# Shaping a minibinder for a Kribbella methyltransferase

A tryptophan sits in a loop of our target, a methyltransferase family protein from Kribbella, among strands and loops that a 71-residue minibinder is modelled to cover.

The target sequence: MNFAVQDVCRWPATVAKRYDAIIDSYCLQNIVLDDDRAAVLRGVHDRLTPAGHYLISTALYDAGRVYGAGLRFDRSTGICYRGDLPYRRHLTPAALQAELTSMGFTVLSLTGNDVVCRRS

The starting binder: QKLSDIIRSLENNDDDDGIDPSGYVPVYVTVEVDGKSVILLIFVPKDFKIDDNKEFQEEVKKEVREKLKLI

Folding the sequences together gives this model.
């Protein structure tokens, strides 16, 4: 088992290995800006085998969600702010599917907060 | 702090207490489970001790096995 402390928005340029699965356990919701998200998703796509799966558990837009004092949700972008600081992103299911599709994934299922997709 | 505690804190969707992202780092772990090569992406406190933590390694394997049931 290997551990790397790595900013996943800045994967190593050289892809040394491809993986059978990449599991995202509530990580992507904390990668907020479009360019950062694209970098993460491109890195995931490049590191999957052709038959590999990307499995995502992530918080999504919920009209009933309460944001604590001093927090602000921008419905148009899905970006959550703490003061001026973007700290999370809660996309609708449709927006997340569009993002994944645009980055070369095929979404196989989206149930609750769990997304199963594969490399297209 | 255990991986399960971090994941549980992040998966609560009813309320959002905010997070100061400056105290956290998105990291990846590579693991082999049941003959599959897997990357796990997680968002952890900067002071979270990952290296040489055998309890964390077992929590990683458990999380990976649970999620692999989806495919």

Every structure and effect here is computed, and none has experimental confirmation.

## 1. V64F

The binder's V64, on its second helix, rests against target I23. Does V64F make the binder stick better? No, predicted binding worsens. The ring still meets I23, but binder S37 loses backbone hydrogen bonds to target D20, so the extra bulk may disturb the fit.

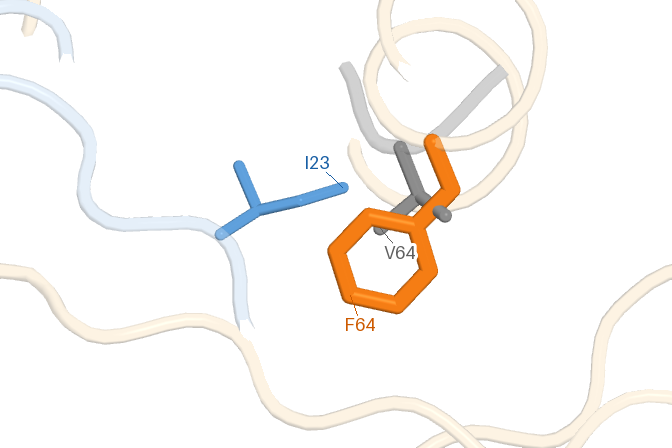
V64F beside target I23, with the old side chain gray, the new one orange and the target blue. Throughout, dashed lines are the polar contacts of just the one model drawn; the text follows the consensus of the predictions, so the two can differ.

## 2. V27L, I39R, I42L

On the binder's strands, V27 touches target V5, I39 lies against target Y19 and I22, and I42 grazes target S25 and C27. Does this mutant show enhanced affinity? No, predicted affinity is comparable. The arginine keeps the backbone pairing and hydrogen-bonds to Y19, a gain perhaps offset by leaving I22 and nearing the target's positive R47.

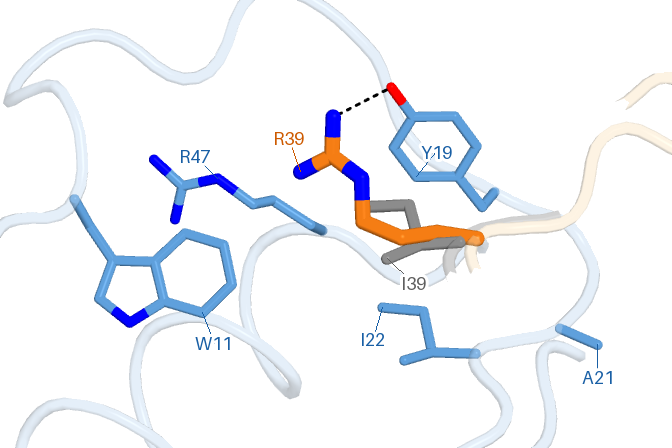
I39R among target W11, Y19, I22 and R47.

## 3. V27G, T30I, F43L

Binder V27 meets target V5, T30 hydrogen-bonds to target N2, and F43 leans on target N30. Is binding preserved with all three edited? No, it is predicted to fall. Glycine largely gives up V5, isoleucine cannot make threonine's side-chain hydrogen bond, and leucine still reaches N30. The cost cannot be assigned to one edit.

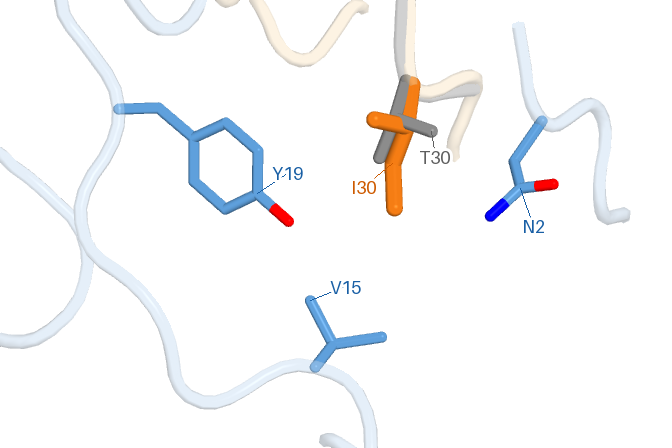
T30I with target N2, V15 and Y19.

## 4. V27G, T30I, S37T

The first two edits return, now with one at binder S37, which hydrogen-bonds to target K17, D20 and A21. Might this mutant bind more poorly? No, modelled binding is similar, although T37 loses those bonds and keeps only its contact with target Y19. That casts suspicion on F43L in the previous mutant, without isolating it.

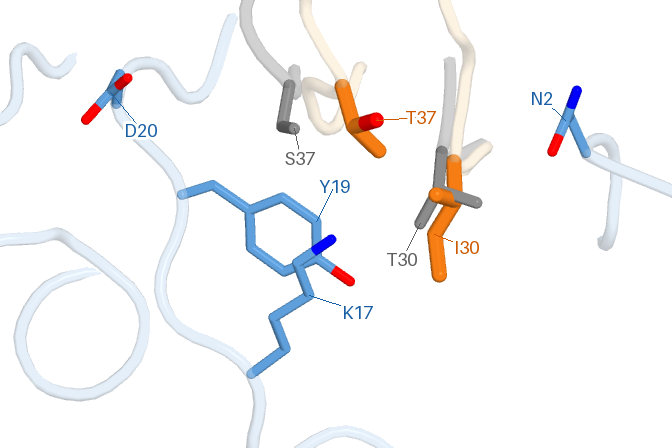
S37T and T30I with target N2, K17, Y19 and D20.

## 5. L10F, D14M, Q57M

Binder L10 and D14 bond through their backbones to target Q29 and V66, respectively, while Q57 touches target M1 and F3. Would these edits raise or lower binding? Neither, the prediction suggests. F10 gains contact with target Y26 and N30, while both methionines make little contact, so gains and losses may cancel.

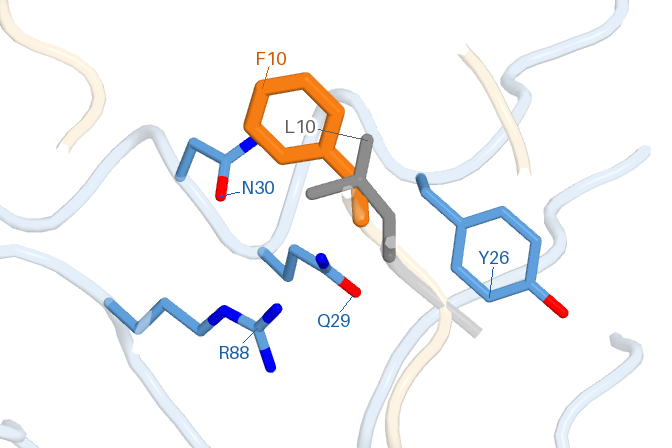
L10F with target Y26, Q29, N30 and R88.

## 6. I42V

Binder I42, on the second strand, only skims target S25 and C27. Does the smaller valine help the binder stick? Yes, predicted binding improves, and this mutant becomes the running best. Valine is just as peripheral, so its own contacts do not explain the gain. Elsewhere, binder D17 forms a salt bridge with target R88, and S37 trades its hydrogen bond to target K17 for further bonding to D20.

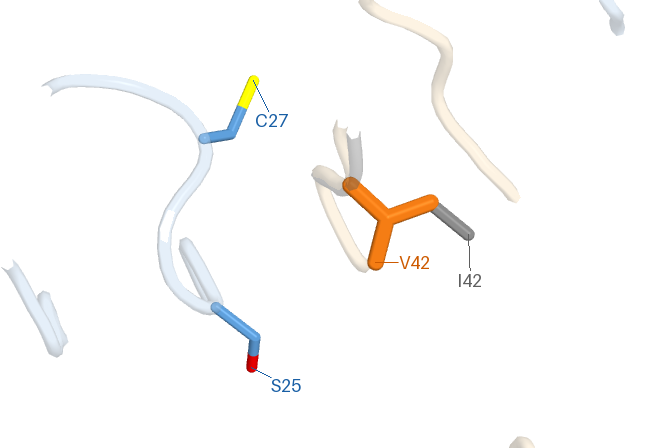
I42V near target S25 and C27.

## 7. L41P

Binder L41 nestles among target W11, I22, D24 and C27, and its backbone pairs with target I23 and S25. Does L41P enhance affinity? No, predicted affinity drops sharply. The pose shifts, and both the pairing and the close fit vanish. Proline has no amide hydrogen to donate, which probably breaks the joint between binder and target strands.

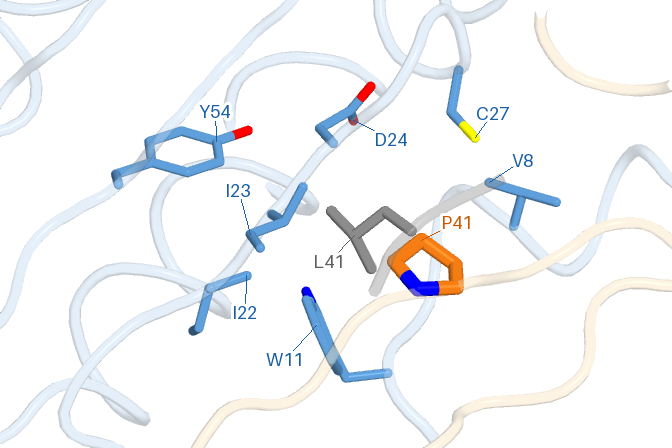
L41P with target W11, I22, I23, D24 and C27.

## 8. L40V, L41K, D51E

Binder L40 touches target I23, L41 fills the niche by target W11, and D51 brushes target F3. Is binding preserved after these edits? No, the predicted loss is large. V40 still meets I23, and E51 stays marginal. K41 retains the backbone pairing but loses W11, I22 and D24, so a charge in this largely greasy niche is the likeliest culprit, though it is not tested alone.

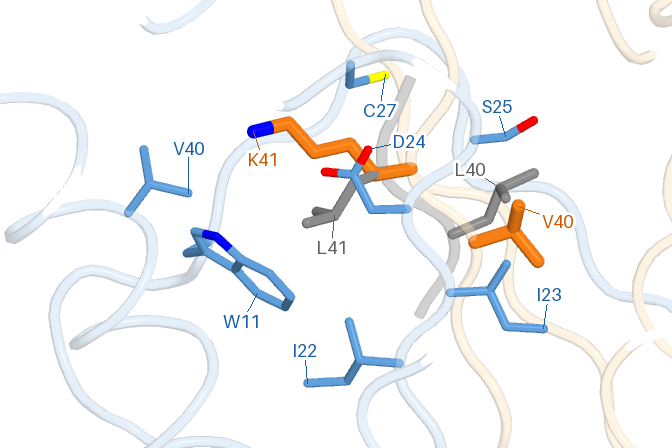
L41K and L40V with target W11, I22, I23 and C27.

## 9. D14W

The binder's loop residue D14 shares a backbone hydrogen bond with target V66. Might D14W bind more poorly? Yes, poorer binding is expected. Tryptophan finds no lasting partner, and nearby binder D16 and D17 lose their links to target V66 and R88. Methionine was tolerated here alongside other edits, so the bulky ring may be what unsettles the loop.

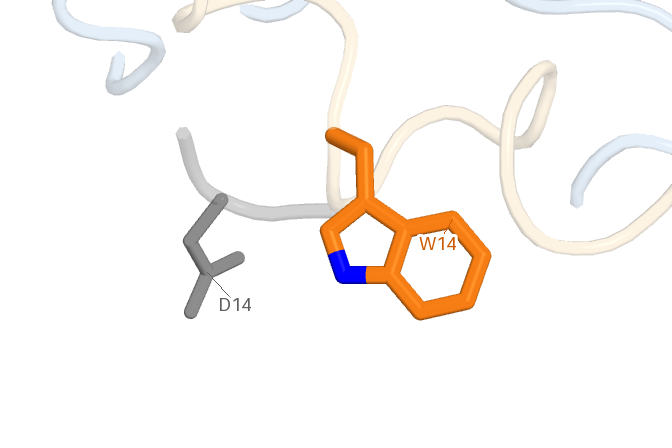
D14W, with the old binder laid onto the new pose and no target residue close enough to draw.

## 10. N13D, D16G, I71L

In the binder's loop, N13 bonds to target R65, while D16 engages target V66, Y67, Y87 and R88. At the binder's far end, I71 touches target H53 and L55. Would these edits raise or lower binding? They are predicted to raise it, and all three join the running best.

L71 keeps the same partners, but the loop rearranges. The backbones of D13 and G16 bond to target R88 and R82, respectively, and binder D14 forms a salt bridge with R65. Glycine's flexibility may help an acidic loop settle among arginines, though no edit earns the credit alone.

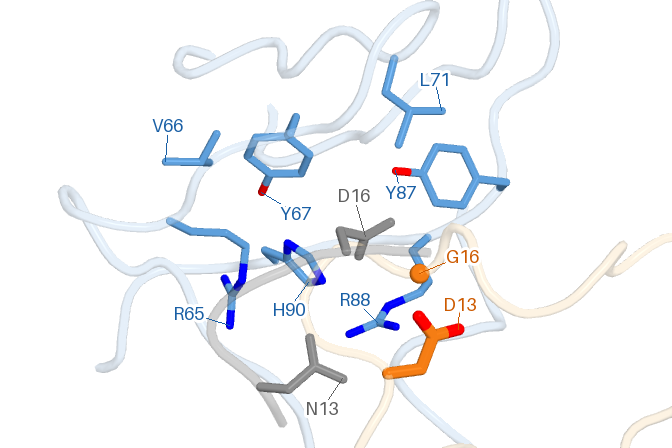
D16G and N13D with target R65, V66, Y67, Y87 and R88.

## 11. I50V

Binder I50 sits in a loop against target F3. Does I50V tighten the grip? No, predicted binding stays roughly where it was. Valine scarcely reaches F3, but other binder residues cover that ring, which probably makes this contact dispensable.

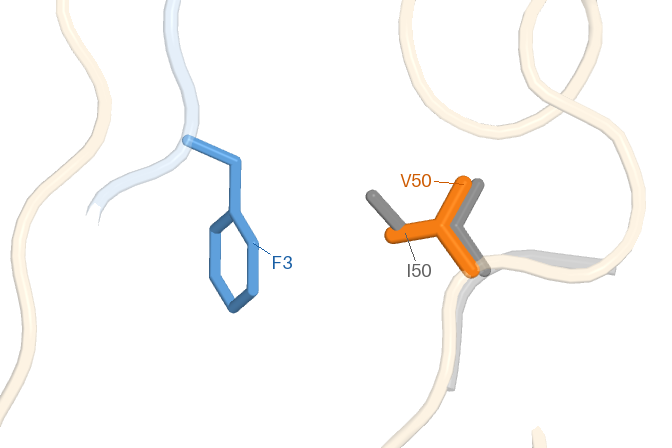
I50V beside target F3.

## 12. I39M

Binder I39 lies against target Y19 and I22 while pairing with the target's strand. Does I39M enhance affinity? No, the prediction is comparable. Methionine keeps those contacts and reaches target W11, but binder L41 loses W11, so one contact may simply replace another.

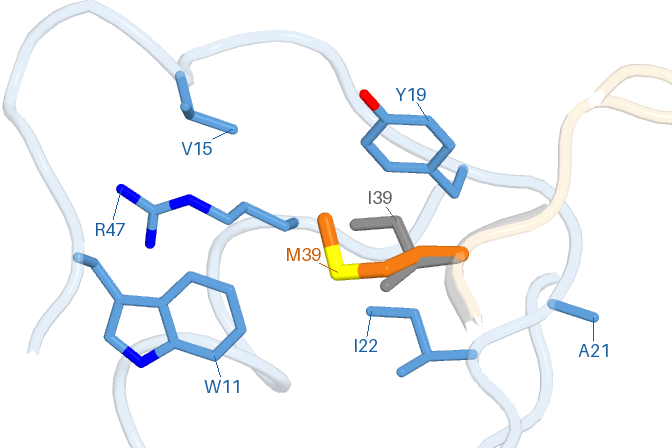
I39M among target W11, Y19, A21 and I22.

## 13. I7L, G16Q, Q57G

Binder I7 touches target S25, the G16 backbone bonds to target R82, and Q57 rests on target M1. Is binding preserved in this mutant? No, modelled binding is reduced. L7 adds target Y26, G57 nearly loses M1, and Q16 exchanges R82 for target G68. Binder D14 also lets go of target R65, suggesting that the loop's arrangement matters, although the edits are not separated.

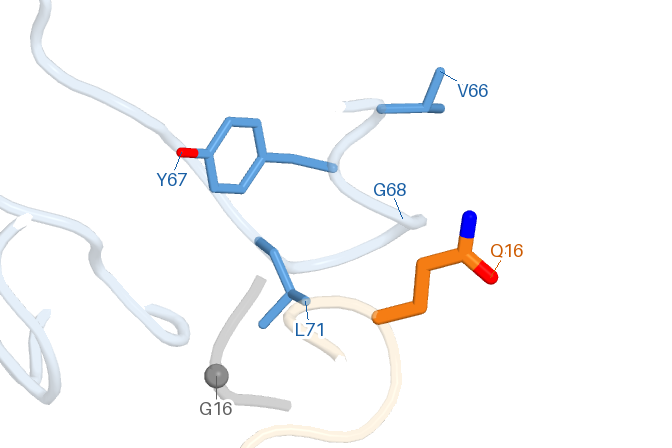
G16Q near target V66, Y67, G68 and L71, with the old binder laid onto the new pose.

## 14. L41I

We return to binder L41, in its niche by target W11 and I22. Might L41I bind more poorly? No, binding is expected to be similar. Isoleucine keeps the contacts and backbone pairing and adds target V8. Unlike proline or lysine, it appears to supply both a greasy side chain and a backbone free to pair.

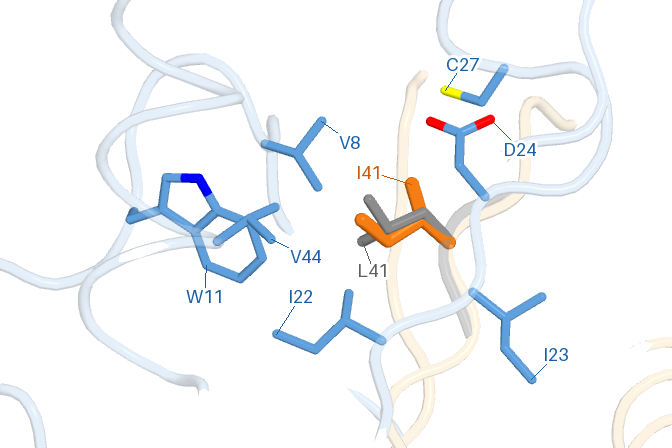
L41I among target V8, W11, I22, D24 and C27.

## 15. V64A

Binder V64 still rests against target I23. Would V64A raise or lower binding? Lower it, by prediction. Alanine hardly reaches I23, and binder S37 loses hydrogen bonds to target D20 and A21. Since phenylalanine also fared worse, this position seems to need an intermediate size.

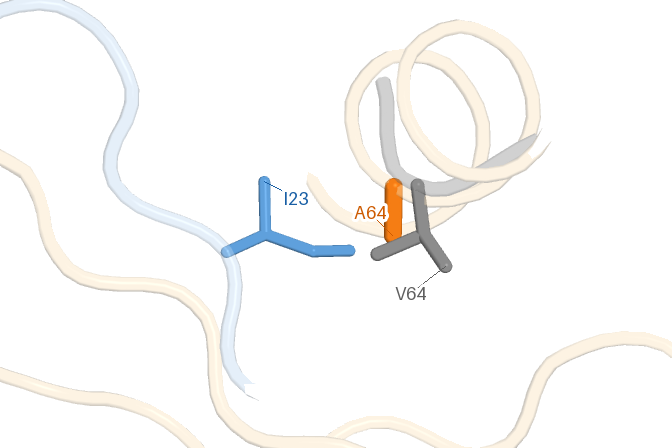
V64A beside target I23.

## 16. F56M

Binder F56, on the second helix, covers target M1 and F3. Does F56M make the binder stick better? No, computed binding is about the same. Methionine touches both residues, suggesting that hydrophobic cover matters more here than an aromatic ring.

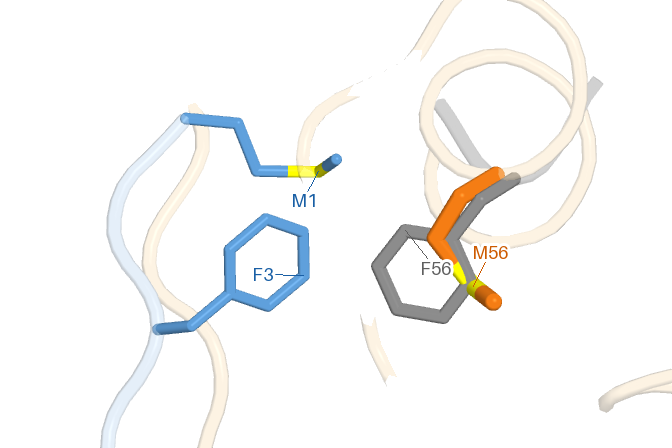
F56M with target M1 and F3.

## 17. V27G

Binder V27, on the first strand, now touches target F3 and V5. Does V27G alone enhance affinity? No, predicted affinity is comparable. Glycine makes only glancing contact, and binder T30 loses a hydrogen bond to target N2, so neither interaction seems essential.

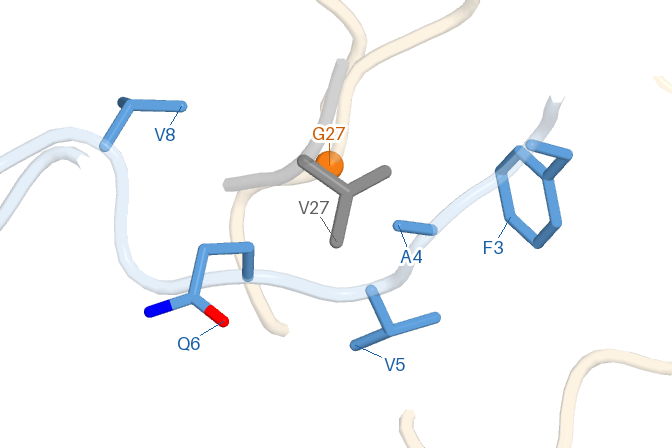
V27G near target F3, A4, V5, Q6 and V8.

## What the predictions favor

The best design overall is mutant 10, which carries I42V, N13D, D16G and I71L. It is predicted to bind far better than the start, with a confidently modelled interface.

Its sequence: QKLSDIIRSLENDDDGDGIDPSGYVPVYVTVEVDGKSVILLVFVPKDFKIDDNKEFQEEVKKEVREKLKLL

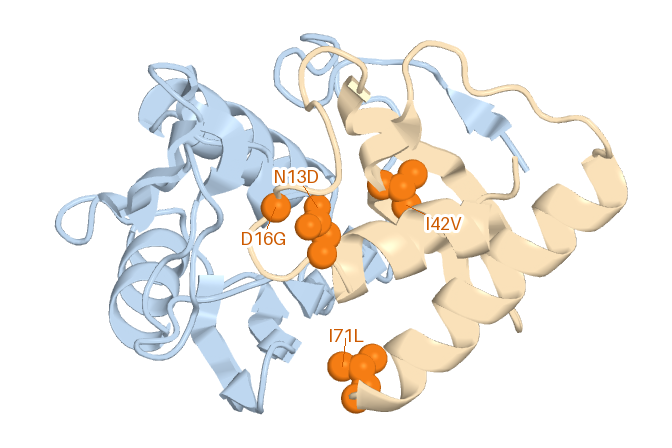
The final complex, with the target pale blue, the binder pale orange and the side chains that differ from the start as orange spheres.

The predictions favor a binder that pairs its strands with the target's, one along target N2 to V8 and another along D20 to S25. Binder position 41 needs an aliphatic side chain, leucine or isoleucine, for the niche by target W11 and I22. Position 64 prefers valine against target I23, and valine also suits position 42, for reasons the contacts leave unclear. Binder positions 27, 39, 50 and 56 are more forgiving.

Facing target R65, R82 and R88, the models favor an acidic binder loop, with the best version holding aspartates at 13 and 14 and glycine at 16. They argue against proline, and probably lysine, at binder position 41, tryptophan at 14, and side chains much larger or smaller than valine at 64.